# Reshaping a minibinder for KefF, swap by swap

The target was KefF, the glutathione-regulated potassium-efflux system oxidoreductase.

Target sequence: IQGASLLIVWQHPMQWYSIPPLLKLWIDKVFSHGWAYGHGGTALHGKHLLWAVTTGGGESHFEIGAHPGFDVLSQPLQATAIYCGLNWLPPFAMHCTFICDDETLEGQARHYKQRLLEWQEAHHG

Starting minibinder sequence: MARRLLDDLDSILPAASTEELLALYRAQNGGPPPNRIIDVAVLRPNGSMRVFVFGPRSERARRAAGLTPRERRADRAAAAPVRVLDELRRRGRR

All structures and binding outcomes here were predicted by computer, and none was measured in a laboratory.

## Step 1: N46D

For the binder carrying N46D, predicted association with the target was on par with the starting design. Neither asparagine nor aspartate kept hold of KefF from this loop position, so the new negative charge apparently had little to act on. The swap was not kept.

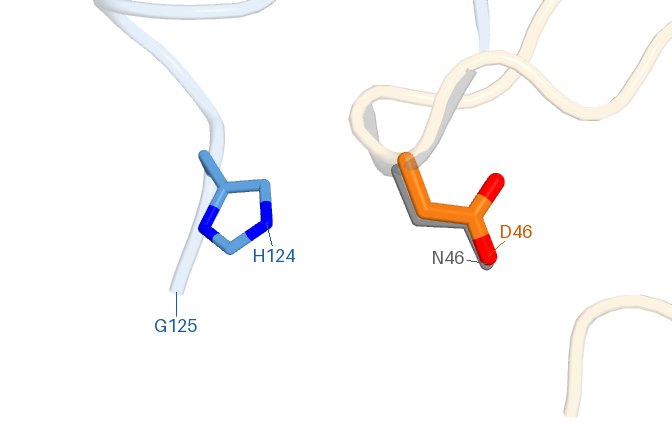
N46D near target His124 and Gly125, with the old side chain in gray, the new one in orange and target residues in blue. These views use one predicted model apiece and draw its polar contacts as dashes; only those that persist from model to model count as bonds in the text.

## Step 2: L9F+R70F

In terms of computed binding, L9F+R70F was neither a gain nor a loss, and the pair was set aside. In the binder's first helix, Leu9 had rested against target Trp26. Phe9 met target Leu6 instead, while binder Leu13 took up contact with Trp26. In the fourth helix, Phe70 settled against target Phe98, which Arg70 had only grazed. Together, the aromatic rings rearranged hydrophobic contacts without an evident net benefit.

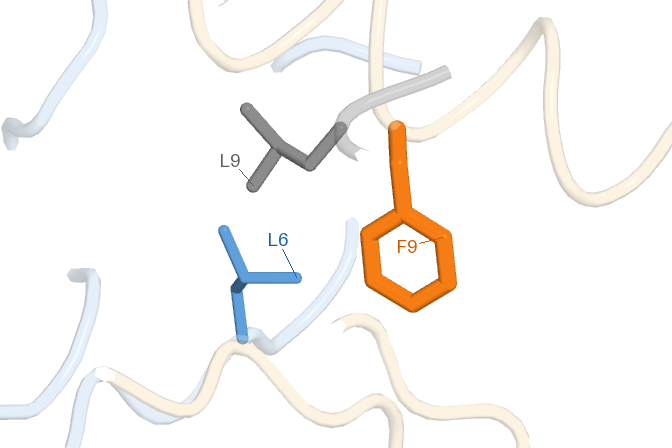
L9F beside target Leu6, with the old binder overlaid on the new pose.

## Step 3: A78R

The A78R mutant was expected to bind just as the starting design did. Ala78, in the binder's fourth helix, had brushed target Gln11 and Thr54, whereas the longer arginine reached Pro13 and Phe98. Meanwhile, binder Phe54 lost contact with target Trp26, perhaps offsetting any gain. Alanine stayed.

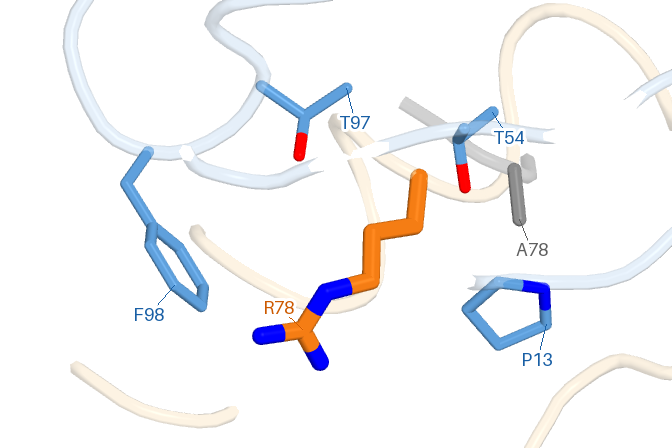
A78R with target Pro13, Thr54, Thr97 and Phe98.

## Step 4: L43P

Modelled in complex with the target, the L43P variant seemed a weaker binder and was dropped. Leu43, in the binder's first strand, had paired its backbone with target Leu7 through hydrogen bonding and nestled against Leu7, Trp119 and Gln120. Proline held none of these contacts.

The binder shifted, picking up contacts with target Gln15, Leu22 and Gln120 while losing others with His12, Pro13 and Pro20. Proline lacks a backbone amide hydrogen and fits poorly in strands, so disrupted pairing was the likely cause.

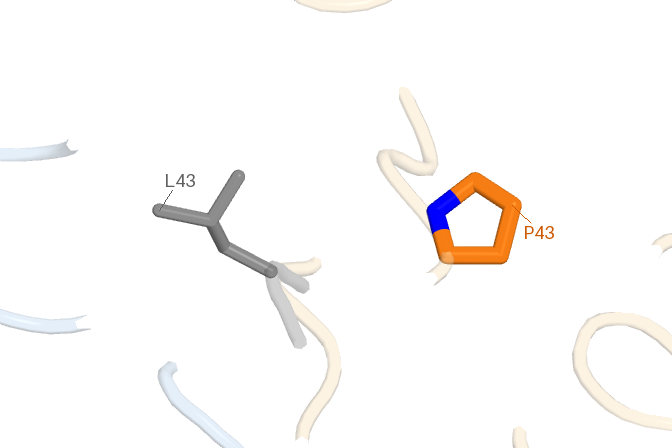
L43P with the old binder overlaid on the new pose and no target residue near enough to draw.

## Step 5: L5K

L5K left predicted binding unchanged and was not adopted. This loop position near the binder's N-terminus had no lasting partner on KefF before or after, which probably explains why a charged side chain could stand in for a greasy one.

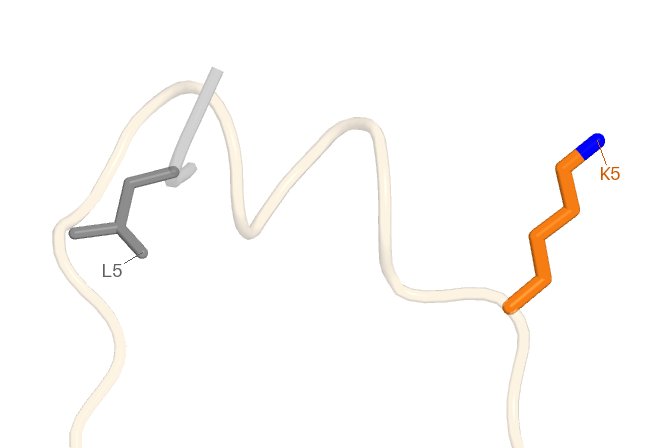
L5K with the old binder superimposed on the new pose and no target residue within drawing range.

## Step 6: Y25I

For the binder carrying Y25I, predicted association was strongly disfavored relative to the starting design. Tyr25, in the binder's second helix, had covered target Pro21, Leu22 and Leu25. The variant could not be placed reliably on KefF, leaving no new contacts to interpret. Isoleucine is hydrophobic too, but its shorter, branched shape may have been unable to span this patch as the ring did. Tyrosine stayed.

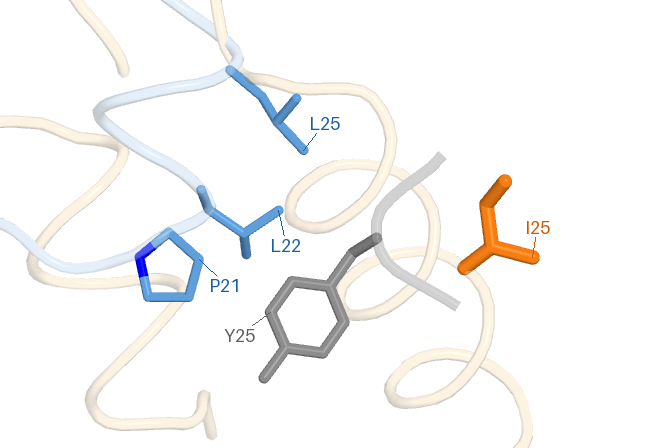
Y25I overlaid on the earlier design's pose, beside target Pro21, Leu22 and Leu25.

## Step 7: I12A

In terms of predicted binding, I12A was neither an advance nor a setback. Ile12, in the binder's first helix, had leaned on target Val30, while alanine only skimmed target Trp35. That hydrophobic contact with Val30 therefore looked dispensable, although the swap was not retained.

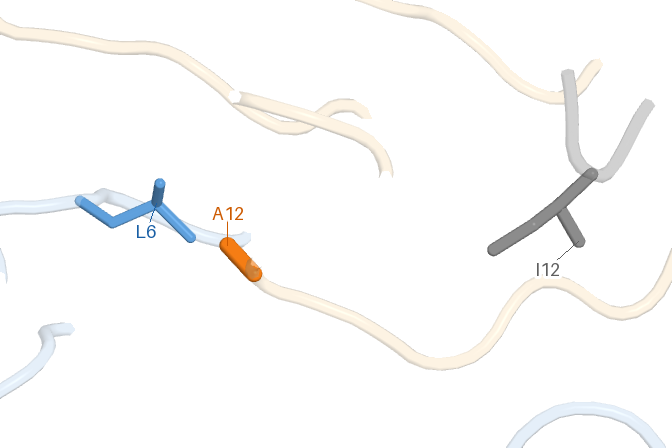
I12A near target Leu6, with the old binder overlaid on the new pose.

## Step 8: V42Q

The V42Q mutant was expected to bind far less avidly than the starting design and was discarded. Val42, in the binder's first strand, had sat against target Leu6, between two binder residues that paired with KefF's backbone. With glutamine, no dependable arrangement of the complex emerged. A longer, polar side chain plausibly suited this greasy spot much less than compact, strand-favoring valine.

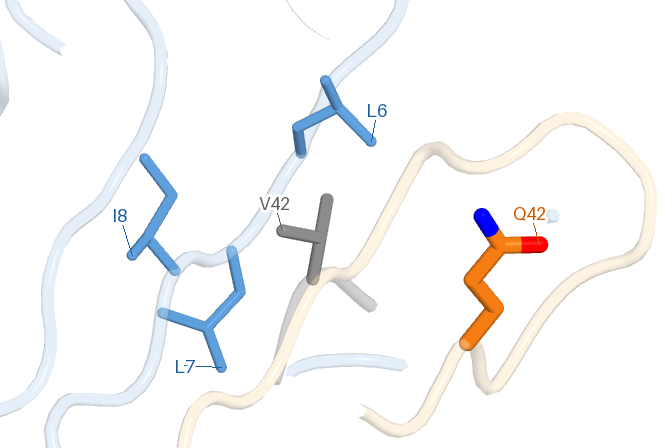
V42Q overlaid on the earlier design's pose, alongside target Leu6, Leu7 and Ile8.

## Step 9: P81L

The P81L variant, modelled with the target, appeared to be a stronger binder and became the best design so far. Pro81, in the binder's fourth helix, had touched target Gln11, Met94 and Tyr112. Leucine kept those neighbors and added Phe92. Along the same helix, Ala74 gained contact with target Thr97, and Ala77 with Met94.

Leucine probably filled the hydrophobic surface better while restoring a backbone hydrogen bond donor to the helix. That apparently outweighed losses elsewhere, including a hydrogen bond from binder Asp39 to target Gln11 and the contact between binder Leu43 and target Trp119.

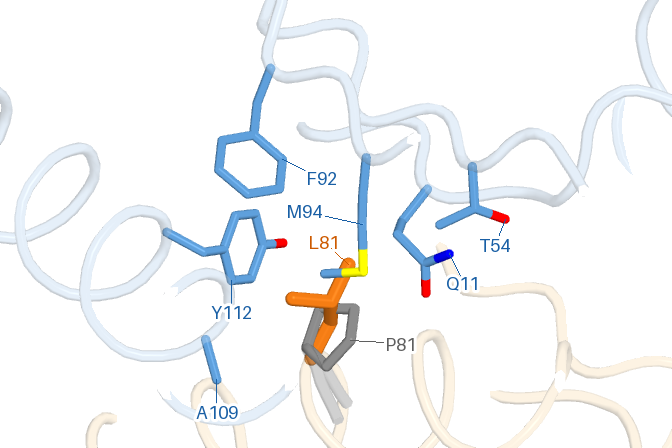
P81L among target Gln11, Thr54, Phe92, Met94, Ala109 and Tyr112.

## Step 10: L13V+R76M

L13V+R76M left computed binding level with the best design so far, and neither swap was kept. Binder loop residue Leu13 had only a glancing contact with target Val30, which valine lost. In the fourth helix, Arg76 had formed a salt bridge with target Asp102 and lain against Leu105, whereas methionine scarcely reached either. The salt bridge seemed inessential, as is common for charge pairs exposed to water.

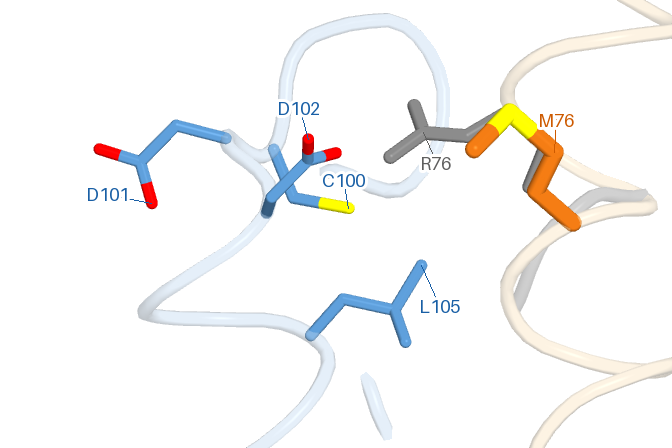
R76M with target Cys100, Asp101, Asp102 and Leu105.

## Step 11: F52L

With F52L, the binder's predicted association with KefF matched that of the best design so far. Phe52, in the binder's second strand, had rested on target Trp26, and the smaller leucine made only faint contact. This meeting of aromatic rings apparently contributed little. The swap was not carried forward.

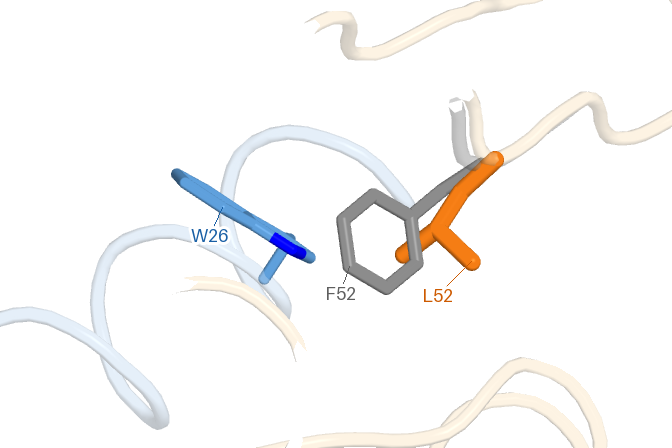
F52L next to target Trp26.

## Step 12: D39A

In terms of predicted binding, D39A was an improvement over the best design so far, and it joined P81L. At this position in the binder's first strand, both residues touched target Gln11 and hydrogen bonded to it backbone to backbone. Elsewhere, binder Ala78 gained a backbone hydrogen bond to Gln11, binder Leu43 regained target Trp119, and binder Ile38 lost target His12.

Asp39 had already lost its additional hydrogen bond to Gln11 in step 9. Alanine may thus have spared the cost of partly burying a charge that no longer had a partner.

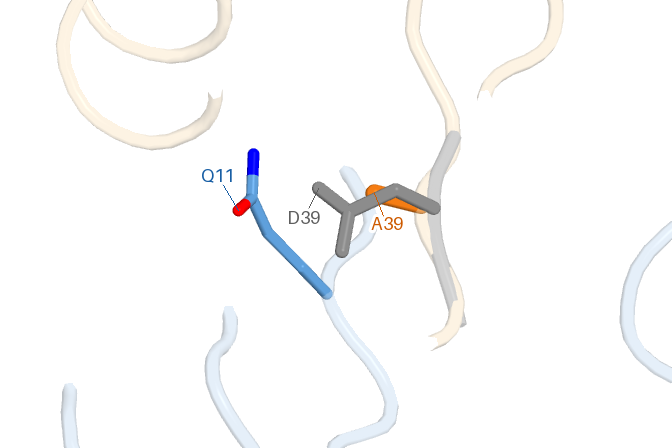
D39A beside target Gln11.

## Step 13: A78K+E87V

The A78K+E87V mutant was expected to bind less avidly than the best design so far and was rejected. Both swaps lay in the binder's fourth helix. Lys78 preserved the backbone hydrogen bond to target Gln11 and reached Pro13. Val87 gave up glutamate's salt bridge with target Lys113, and binder Arg76 slipped off target Leu105.

Since arginine had been tolerated at position 78, suspicion fell on E87V, through the lost charge pair or valine's poor fit in helices. Neither swap was tried alone, however.

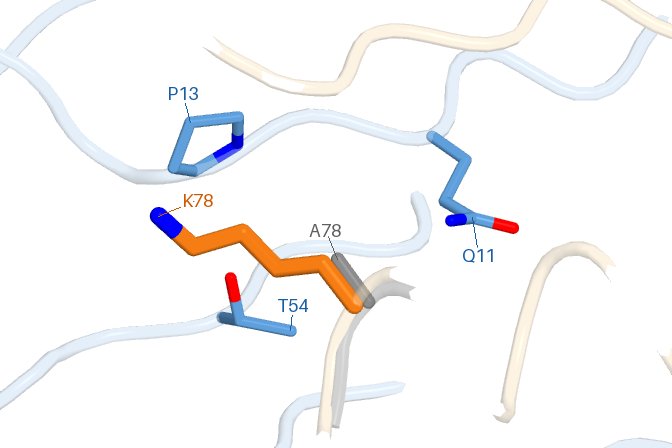
A78K with target Gln11, Pro13 and Thr54.

## Step 14: A16I+N29Y

In the modelled complex, A16I+N29Y seemed a stronger binder than the best design so far, and both swaps were carried forward. Binder loop residue Ala16 had made no persistent contact, but isoleucine lay against target Lys29, whose long hydrocarbon stem can suit a greasy neighbor. Nearby, binder Leu13 and Pro14 closed onto target Trp35, and Ile12 gained a backbone hydrogen bond to it.

Position 29, in the binder's second helix, did not engage KefF as either asparagine or tyrosine. The contacts changed around the loop, but the gain could be assigned only to the pair.

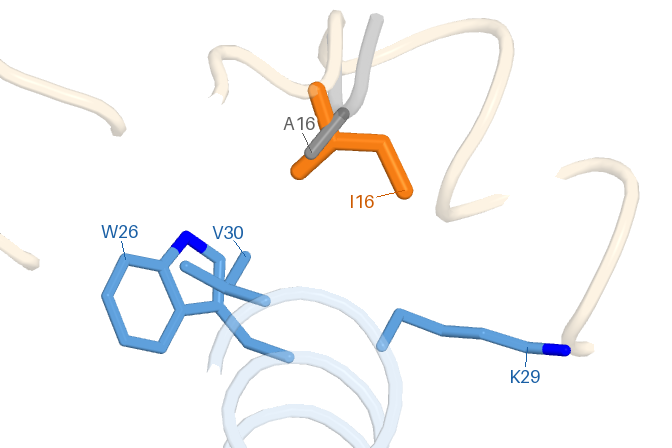
A16I near target Trp26, Lys29 and Val30.

## Step 15: P45H

P45H made no appreciable difference to predicted binding, so proline stayed. In the loop after the binder's first strand, Pro45 had touched target Ser5, Trp119, His123 and His124. Histidine kept Ser5 and His123, lost the others, and added hydrogen bonds through its backbone to Ser5 and Gln120. It looked like an even trade of packing for polar contacts.

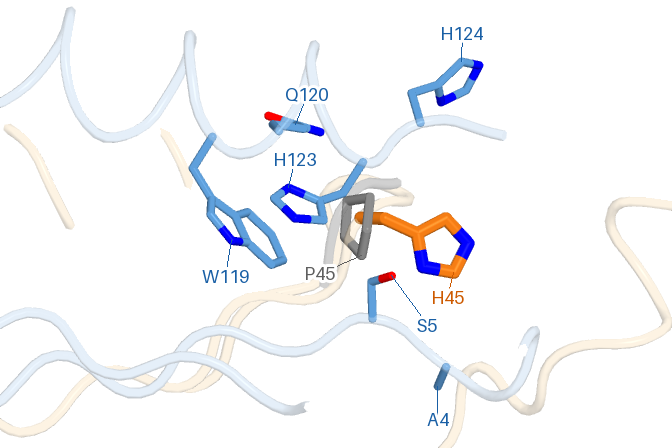
P45H among target Ala4, Ser5, Trp119, Gln120, His123 and His124.

## Step 16: R73P

For the binder carrying R73P, computed association was heavily disfavored relative to the best design so far, and the swap was dropped. Arg73, in the binder's fourth helix, had lain against target Phe98 and hydrogen bonded to its backbone. Proline touched Cys100 instead.

Farther away, binder Ile12 and Leu13 let go of target Trp35, and Leu13 moved from target Val30 to Trp26. Proline may have distorted the helix and altered how the whole binder sat.

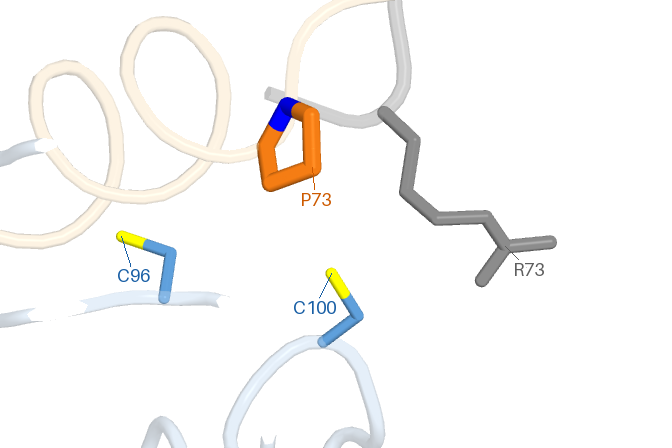
R73P near target Cys96 and Cys100, with the old binder overlaid on the new pose.

## Step 17: R73Q

In terms of predicted binding, R73Q was neither a gain nor a loss against the best design so far, and it was not kept. Like arginine, glutamine rested against target Phe98, though its hydrogen bond went to the backbone of Cys100. Binder Ile12 again lost its bond to target Trp35. This suggested that neither that bond nor arginine's charge was essential, and that the trouble in step 16 was more specific to proline.

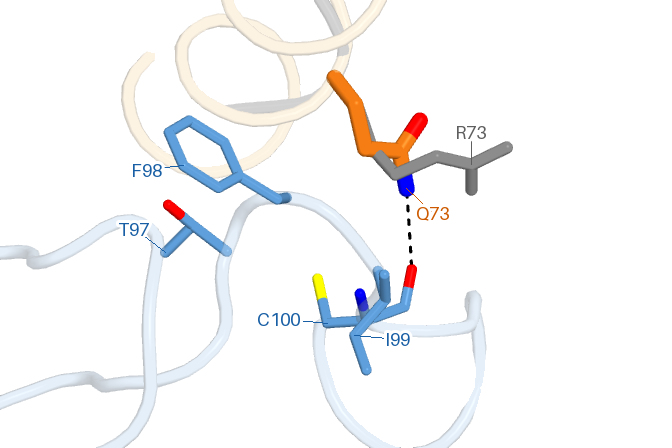
R73Q with target Thr97, Phe98, Ile99 and Cys100.

## The best design overall

The best design came from step 14 and carried A16I+N29Y+D39A+P81L. It was predicted to bind far better than the starting design, with a confidently modelled interface.

Final sequence: MARRLLDDLDSILPAISTEELLALYRAQYGGPPPNRIIAVAVLRPNGSMRVFVFGPRSERARRAAGLTPRERRADRAAAALVRVLDELRRRGRR

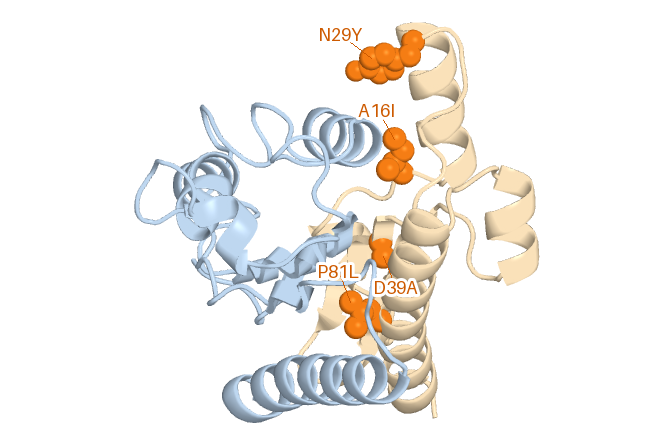
The whole final complex, with the target in pale blue, the binder in pale orange and side chains that differ from the start as orange spheres.

## What KefF wants from a binder

The predictions favored an intact strand at binder positions 39 to 43, pairing with the backbone of target Gln11, Val9 and Leu7. Small, uncharged alanine was preferred to aspartate at 39, with compact, hydrophobic valine at 42 and leucine at 43.

They also favored hydrophobic cover from the helices: an aromatic ring at binder position 25 over target Pro21, Leu22 and Leu25, and leucine at 81 against target Phe92 and Tyr112. Binder Ile16 and Tyr29 helped as a pair, with the loop meeting target Lys29 and Trp35. Keeping binder Glu87 opposite target Lys113 looked prudent, while either arginine or glutamine served at 73. Binder positions 5, 12, 45, 46 and 52 tolerated the swaps tried.

The changes to avoid, according to the predictions, were proline in the paired strand at 43 or the helix at 73, a longer polar side chain at 42, and a shorter, branched replacement for the ring at 25.